# A nanobody against a DUF302 domain-containing protein

The surface this nanobody covers has three parts: a helix rich in charged side chains, a patch of nonpolar strand residues, and a loop bearing isoleucine and phenylalanine. It belongs to a DUF302 domain-containing protein from a Thermoprotei archaeon.

Target sequence: MRITKTFSIKGDAEKVFDYLVEYFTFKLEFPYRIRRVIPYDIENIFIPKTIIFERGSGMASFTGARIEKCKTTLRVTLVLKPEGEVLVTCDYDVKTYGTSLASDIAILKKEAEDMVKYIVESGV

Starting nanobody: EVQLVESGGGQVETGGSLRLSCQASGSLSSYRAMAWFRQRPGKEREFVATIFIRFGLTTYGSSVKGRFTISRDNAKSTVYLQMNSLKPEDTAVYYCYADYYGDGSWGQGTQVTVSS

Structure prediction before any mutation:
Amino acid sequence: MRITKTFSIKGDAEKVFDYLVEYFTFKLEFPYRIRRVIPYDIENIFIPKTIIFERGSGMASFTGARIEKCKTTLRVTLVLKPEGEVLVTCDYDVKTYGTSLASDIAILKKEAEDMVKYIVESGV
Amino acid sequence: EVQLVESGGGQVETGGSLRLSCQASGSLSSYRAMAWFRQRPGKEREFVATIFIRFGLTTYGSSVKGRFTISRDNAKSTVYLQMNSLKPEDTAVYYCYADYYGDGSWGQGTQVTVSS
């Protein structure tokens, strides 16, 4: 199952990065761990361009557990735009067997939307 | 004002190792990130490594990845750069940098010289 959502957030890009990491690693019932940060060598060394999060297990994916427990790779990409705009793209790759349910897709889309709410409410 | 003091520079032969230290004023938890930069002769200052203090994440410049390691000791308010498999091209002044949401401070630099 693959889901991509892109959001525009106005605010300090370093704060946007820090709050999104906090959201995915501390604020969820089923938190992610950070697998990899793609280095950013020139333009914004203190704002990584891509963060790869992981959660869940292949066993939960195989047994058809709740979608949040399934093996997931979440790629988050930040693009800095003029005038303090940050484009945040969340690319979900969720290991599932069989048909993707609309309810499962909605859960992941809401998770990404709630990330934006968390960032904005934290005061970027 | 943030005060950063680098040490551990010196002369070493190709293939050797050095460990640089950067002692910061106050607690490391007061900073968002600490970084190492270097300026090679006749070149612009370039990125070497970053550590994000809260999350413990590290990133490296492509020319040093696999050879250099950034680390910290919170109790000593110190960030380190372990440099292994040194090459003549690593000859530079190495600078410590502390970041707090775009408000940053530089150390004075320490010279590293790698001889053939």
């Amino acid at each position: 199952m693959r889901i991509t959502k892109t959001f525009s957030i106005k605010g300090d890009a370093e704060k946007v990065f820090d709050y999104l990491v906090e959201y995915f690693t501390f604020k969820l019932e089923f938190p992610y761990r950070i697998r990899r940060v793609i280095p950013y060598d020139i333009e914004n060394i203190f704002i990584p361009k891509t963060i790869i999060f992981e959660r869940g297990s292949g066993m939960a994916s195989f047994t058809g557990a709740r979608i949040e427990k399934c093996k997931t790779t979440l790629r988050v990409t930040l693009v800095l735009k003029p005038e303090g705009e940050v484009l945040v793209t969340c690319d979900y790759d969720v290991k599932t067997y069989g048909t993707s349910l609309a309810s499962d897709i909605a859960i992941l889309k809401k998770e990404a939307e709630d990330m934006v709410k968390y960032i904005v409410e934290s005061g970027v | 004002e943030v005060q950063l003091v680098e040490s551990g520079g010196g002369q070493v032969e190709t293939g050797g190792s050095l460990r640089l230290s950067c002692q910061a004023s106050g607690s490391l938890s007061s900073y968002r990130a600490m970084a190492w930069f270097r300026q090679r002769p006749g070149k612009e200052r370039e990125f070497v490594a970053t550590i994000f203090i809260r999350f413990g994440l590290t990133t490296y410049g492509s020319s040093v990845k696999g050879r250099f390691t950034i680390s910290r000791d919170n109790a000593k308010s110190t960030v380190y750069l372990q440099m292994n498999s040194l090459k003549p091209e690593d000859t530079a002044v190495y600078y410590c940098y502390a970041d707090y949401y775009g408000d940053g401070s530089w150390g004075q630099g320490t010279q590293v010289t790698v001889s053939s």

All structures here are computed, and the effect of each edit is inferred from those predictions rather than measured. Residues are numbered sequentially along each chain, not by an antibody scheme.

## CDR1 and CDR2 against the loop and helix

With Ala33Leu, in CDR1, the modelled complex seems more tightly bound than the starting one. Both side chains rest on the target's Phe46, while the binder's Arg32, Ala35 and Thr50 stop packing against that ring. The larger leucine may cover it well enough to take over from them. This mutant becomes the running best.

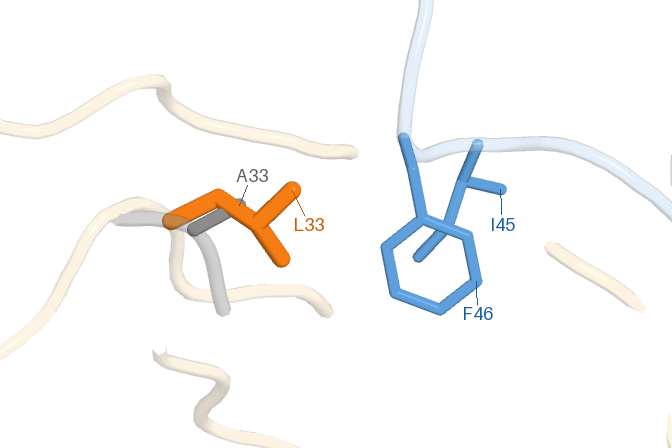
Ala33Leu beside the target's Ile45 and Phe46, with the old side chain gray, the new one orange and target residues blue. Here and below, any dashes link polar atoms that lie close in one sampled model; the text follows the consensus of the predictions, so the two can differ.

Predicted affinity for Phe55His, in CDR2, shows a steep decline from the running best. The phenylalanine lies against the target's Asp18, Val21, Glu22 and Phe26, whereas the histidine mutant cannot be placed with confidence. A smaller, more polar ring probably suits the valine and phenylalanine poorly. Phe55 stays.

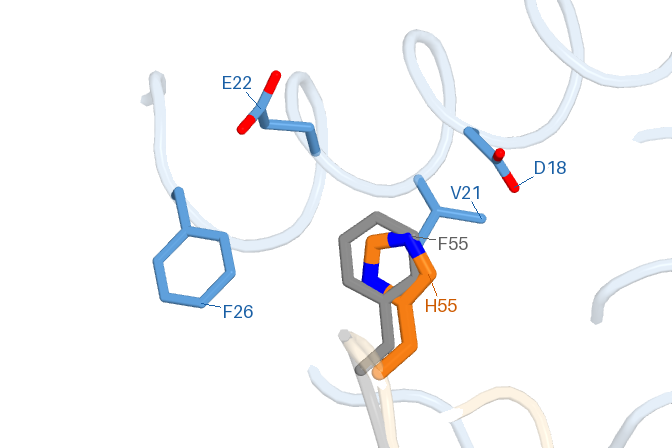
Phe55His with target residues Asp18, Val21, Glu22 and Phe26.

Carrying Thr50Phe, also in CDR2, the binder is predicted to be severely impaired in binding. Threonine only grazes the target's Ile45, and the mutant has no reliable pose. There may be no room for a ring here, and the edit is dropped.

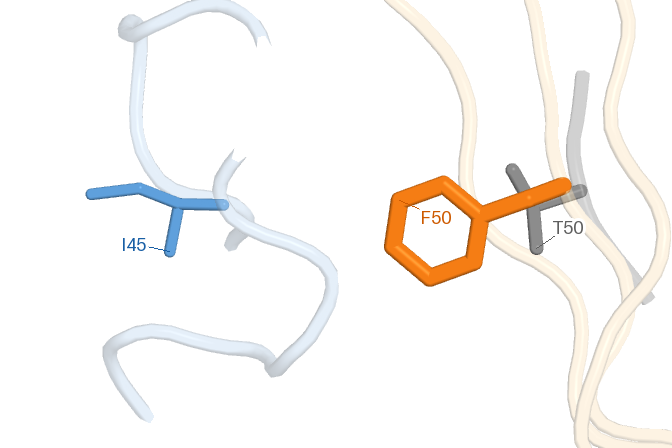
Thr50Phe next to the target's Ile45.

With Leu33Tyr, the binder is expected to bind far less tightly. Leucine's fit against the target's Phe46 gives way to an uncertain arrangement. Since alanine and leucine both fit, tyrosine is plausibly too bulky or too polar. Leu33 is retained.

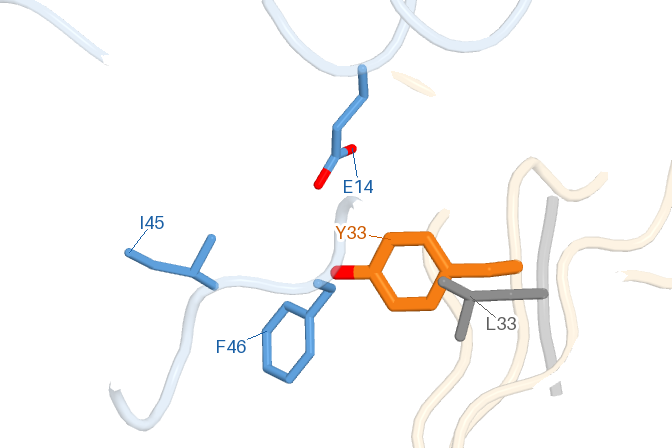
Leu33Tyr near the target's Glu14, Ile45 and Phe46.

## CDR2 across the strands and loop

With Thr59Trp, the computed complex seems more tightly bound. Threonine merely brushes the target's Val37. Tryptophan spreads over Val37, Pro39, Ile45, Ile47 and Pro48 and hydrogen-bonds to the backbone of Asn44. Its broad nonpolar face and ring NH appear to outweigh a lost contact between the binder's Phe52 and Pro48. The edit is carried forward.

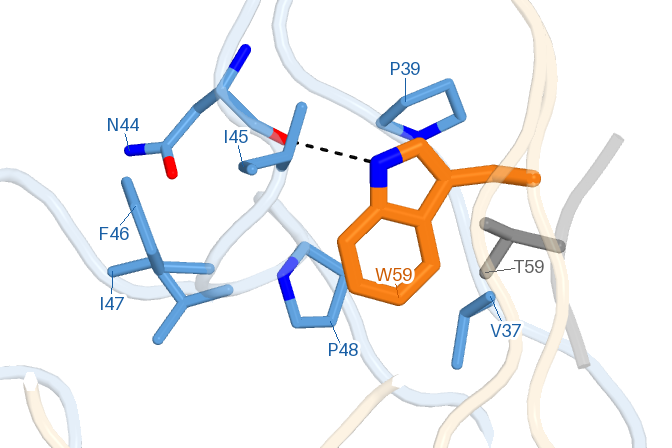
Thr59Trp among target residues Val37, Pro39 and Asn44 through Pro48.

For Trp59Phe, predicted affinity falls below the running best. Phenylalanine keeps the target's Val37, Pro39 and Pro48, but it misses Ile45 and Ile47 and has no donor for Asn44. Reach and hydrogen bonding may both count, so tryptophan stays.

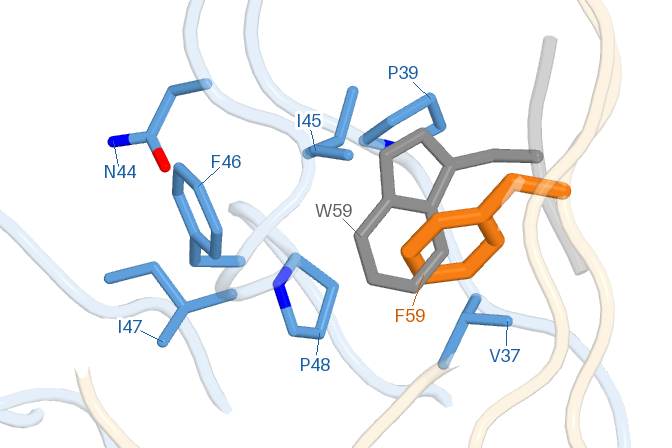
Trp59Phe with the target's Val37, Pro39 and Asn44 through Pro48.

Carrying Leu57Ile, the binder is improved in modelled binding. Both isomers pack against the target's Phe17, Ile34 and Val37, so the contacts do not explain the gain. Isoleucine branches closer to the backbone and may sit more snugly. It joins the running best.

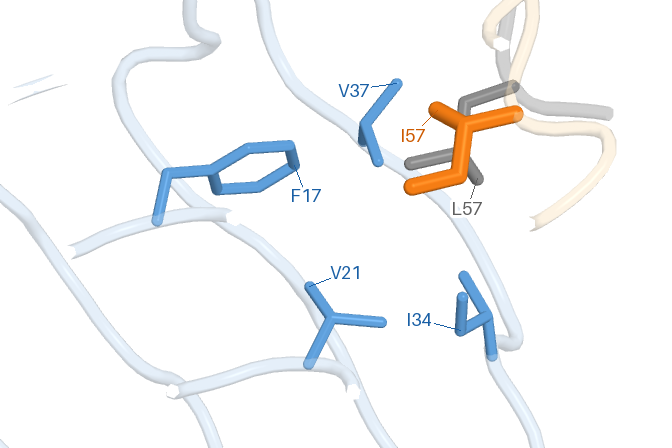
Leu57Ile facing the target's Phe17, Val21, Ile34 and Val37.

## CDR3 and the charged end of the helix

With Tyr101Phe, in CDR3, the binder is expected to bind less tightly. The ring still lies on the target's Glu14 and Lys15, but removing the hydroxyl removes the hydrogen bond to Asp18. That bond is the likely difference, and Tyr101 is kept.

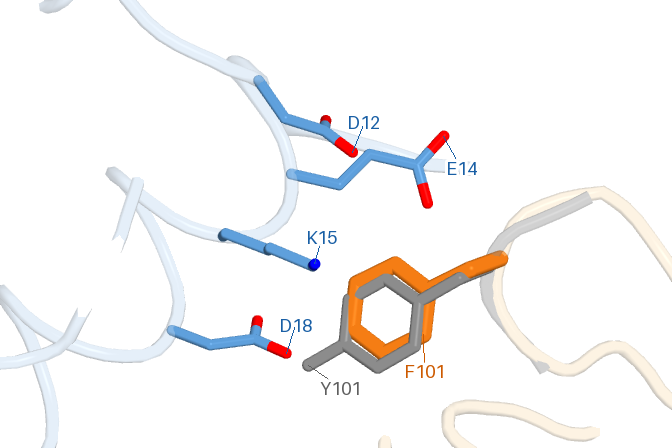
Tyr101Phe beside the target's Asp12, Glu14, Lys15 and Asp18.

With Arg32Lys, Thr50Asp and Tyr101Ser together, the predicted complex seems much more loosely bound. In the running best, Arg32 of CDR1 forms salt bridges with the target's Glu14 and Asp18 and hydrogen-bonds to the Phe46 backbone. Lysine offers fewer donors, serine lacks tyrosine's reach, and aspartate brings a charge close to the target's Ile45. No trustworthy pose emerges, any of the three could be responsible, and none is kept.

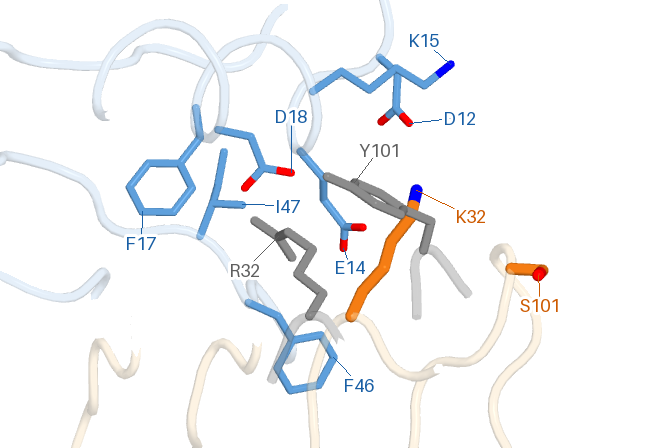
Arg32Lys and Tyr101Ser around target residues including Glu14, Lys15, Asp18 and Phe46.

Gly102Asp brings a decline in predicted affinity. Glycine makes no lasting contact in the running best, while aspartate sets a negative charge near the target's Asp12 and Glu14. Repulsion is the natural explanation, and the glycine remains.

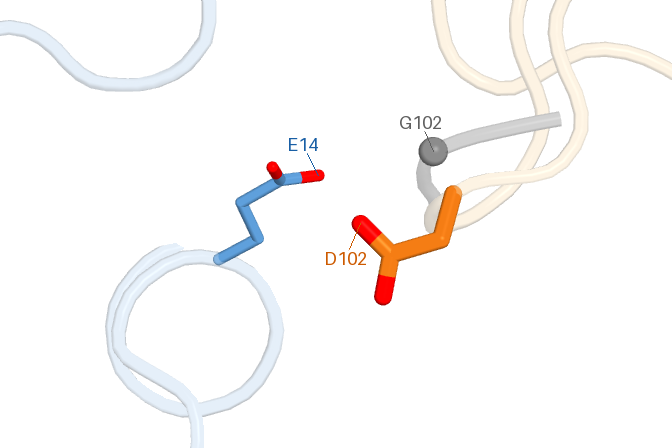
Gly102Asp near the target's Glu14.

Carrying Gly104Lys, the binder is greatly impaired in computed binding. Neither residue steadily touches the target, yet contacts shift elsewhere. The binder's Ala35, Phe37 and Thr50 move onto the target's Phe46, while Asp99 leaves it, Arg32 loses its backbone hydrogen bond, and Leu33 loses contact with Ile45. Glycine may permit a CDR3 shape that lysine disturbs. The edit is discarded.

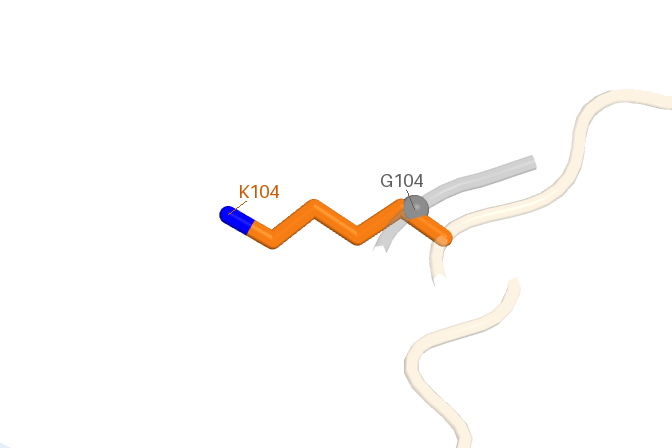
Gly104Lys, with no target residue near enough to be drawn.

## Along the helix and neighboring strands

With Arg32Trp, Ile57Phe and Trp59Tyr, the binder is expected to bind far less tightly. These edits remove the charge paired with the target's Glu14 and Asp18, put a ring against Phe17, Ile34 and Val37, and shrink the side chain covering the target's loop. The mutant's position is too uncertain to separate these effects, and the running best stands.

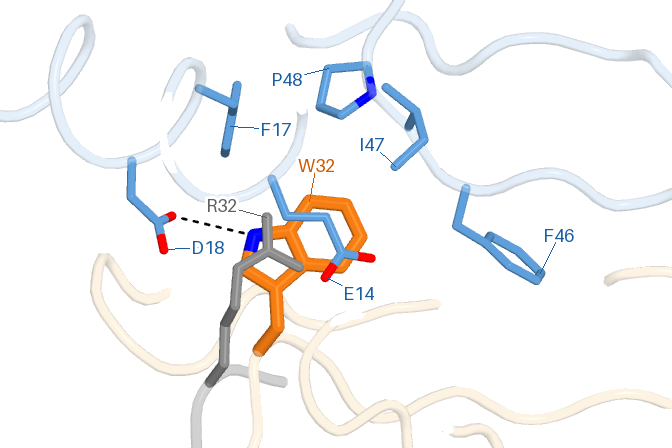
Arg32Trp with target residues including Glu14, Asp18 and Phe46.

With Ala35Thr, Arg54Gly and Phe55Trp, the modelled complex seems much more loosely bound. Ala35 had only skimmed the target's Ile45, but Arg54 had a salt bridge to Glu22 and Phe55 lay against the helix. Losing the charge or enlarging either of the other side chains could hurt; without a dependable pose, the cause stays open. All three are dropped.

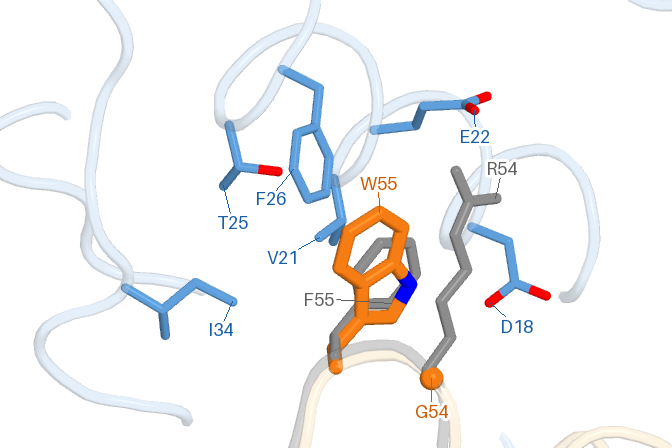
Phe55Trp and Arg54Gly near target residues including Asp18, Val21, Glu22 and Phe26.

Predicted affinity for Arg32Tyr, Arg54Tyr and Tyr101Phe together drops sharply from the running best. The model finds no convincing placement. Tyr101Phe was unfavorable alone, and the larger loss here suggests an added cost from replacing the arginines that pair with the target's Glu14, Asp18 and Glu22. The mutant is set aside.

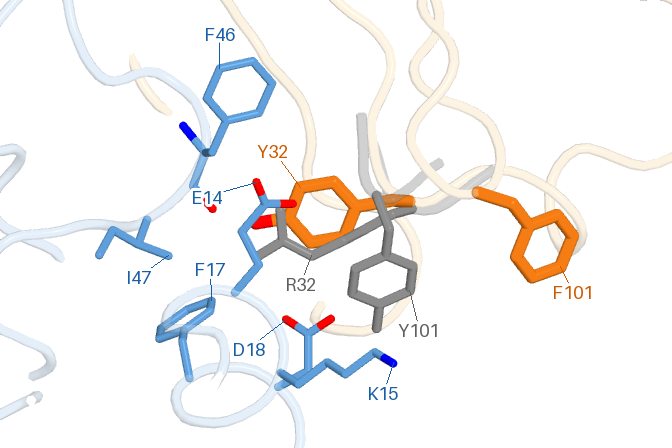
Arg32Tyr and Tyr101Phe, laid onto the earlier design's pose, near target residues including Glu14, Lys15 and Asp18.

Carrying Phe55Tyr, Thr58Gln and Asp99His, the binder is predicted to be impaired in binding. His99 replaces a like-charge approach to the target's Glu14 with a hydrogen bond, and the binder's Tyr101 gains packing on Asp18. Tyr55 keeps Val21 and bonds to the Asp18 backbone, but no longer packs on Asp18, Glu22 or Phe26. The binder's Arg54 also loses packing on Glu22, and Gln58 makes no steady contact. The lost packing may outweigh the new bonds, though no edit is isolated. None is carried forward.

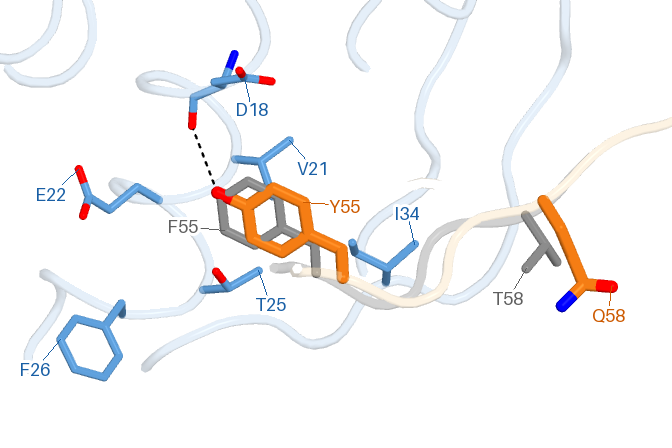
Phe55Tyr and Thr58Gln with target residues including Asp18, Val21, Glu22 and Phe26.

With Phe52Ile, Gly56Ser and Thr58Ile, all in CDR2, the binder is expected to bind far more tightly. Ile52 keeps the target's Phe17 but gives up Phe46, which the binder's Trp59 now reaches. Thr50 gains a hydrogen bond to the backbone of the target's Ile45, while Leu33 loses contact with that residue. Ser56 has no steady partner, and Ile58, like the threonine before it, only grazes Val37. The target's loop may settle better against a reshaped CDR2, but the credit belongs to the set. All three edits are kept.

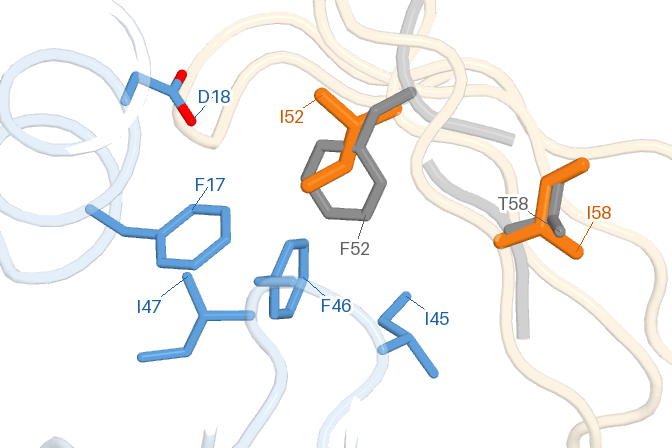
Phe52Ile and Thr58Ile near the target's Phe17, Asp18, Ile45, Phe46 and Ile47.

## What this surface asks of a binder

This last mutant is the best overall, with a confidently modelled interface and predicted binding far above that of the start. It carries Ala33Leu, Phe52Ile, Gly56Ser, Leu57Ile, Thr58Ile and Thr59Trp.

Final nanobody: EVQLVESGGGQVETGGSLRLSCQASGSLSSYRLMAWFRQRPGKEREFVATIIIRFSIIWYGSSVKGRFTISRDNAKSTVYLQMNSLKPEDTAVYYCYADYYGDGSWGQGTQVTVSS

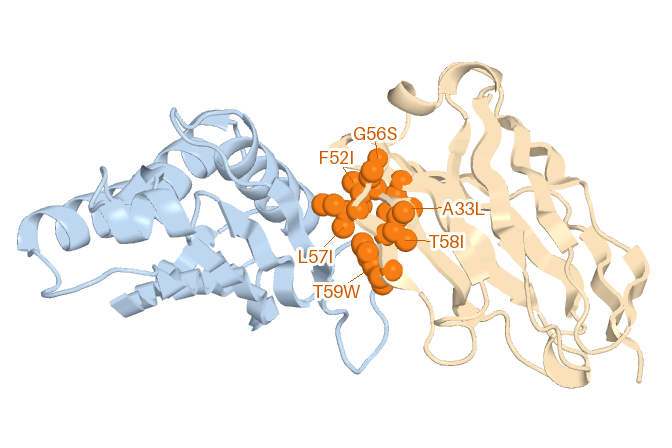
The whole final complex, with the target pale blue, the binder pale orange and side chains that differ from the start as orange spheres.

Over the target's strands and loop, the predictions favor nonpolar side chains of well-matched size: leucine at binder position 33 against Phe46, isoleucine at 57 against Phe17, Ile34 and Val37, and tryptophan at 59 spanning Val37, Pro39 and the loop. The framework's Phe37 and Phe47 add packing on the target's Ile45. Ile52, Ser56 and Ile58 are favored as a group.

Along the helix, they favor keeping the binder's Tyr101 to hydrogen-bond with Asp18, and its Phe55 to cover Val21. Arg32 and Arg54 pair with the target's Glu14, Asp18 and Glu22 and look worth keeping, although they were only changed in combinations.

The predictions disfavor tyrosine at binder position 33, phenylalanine at 50, histidine at 55, a smaller ring at 59, an acid at 102, and lysine at 104, even though that position makes no steady contact with the target.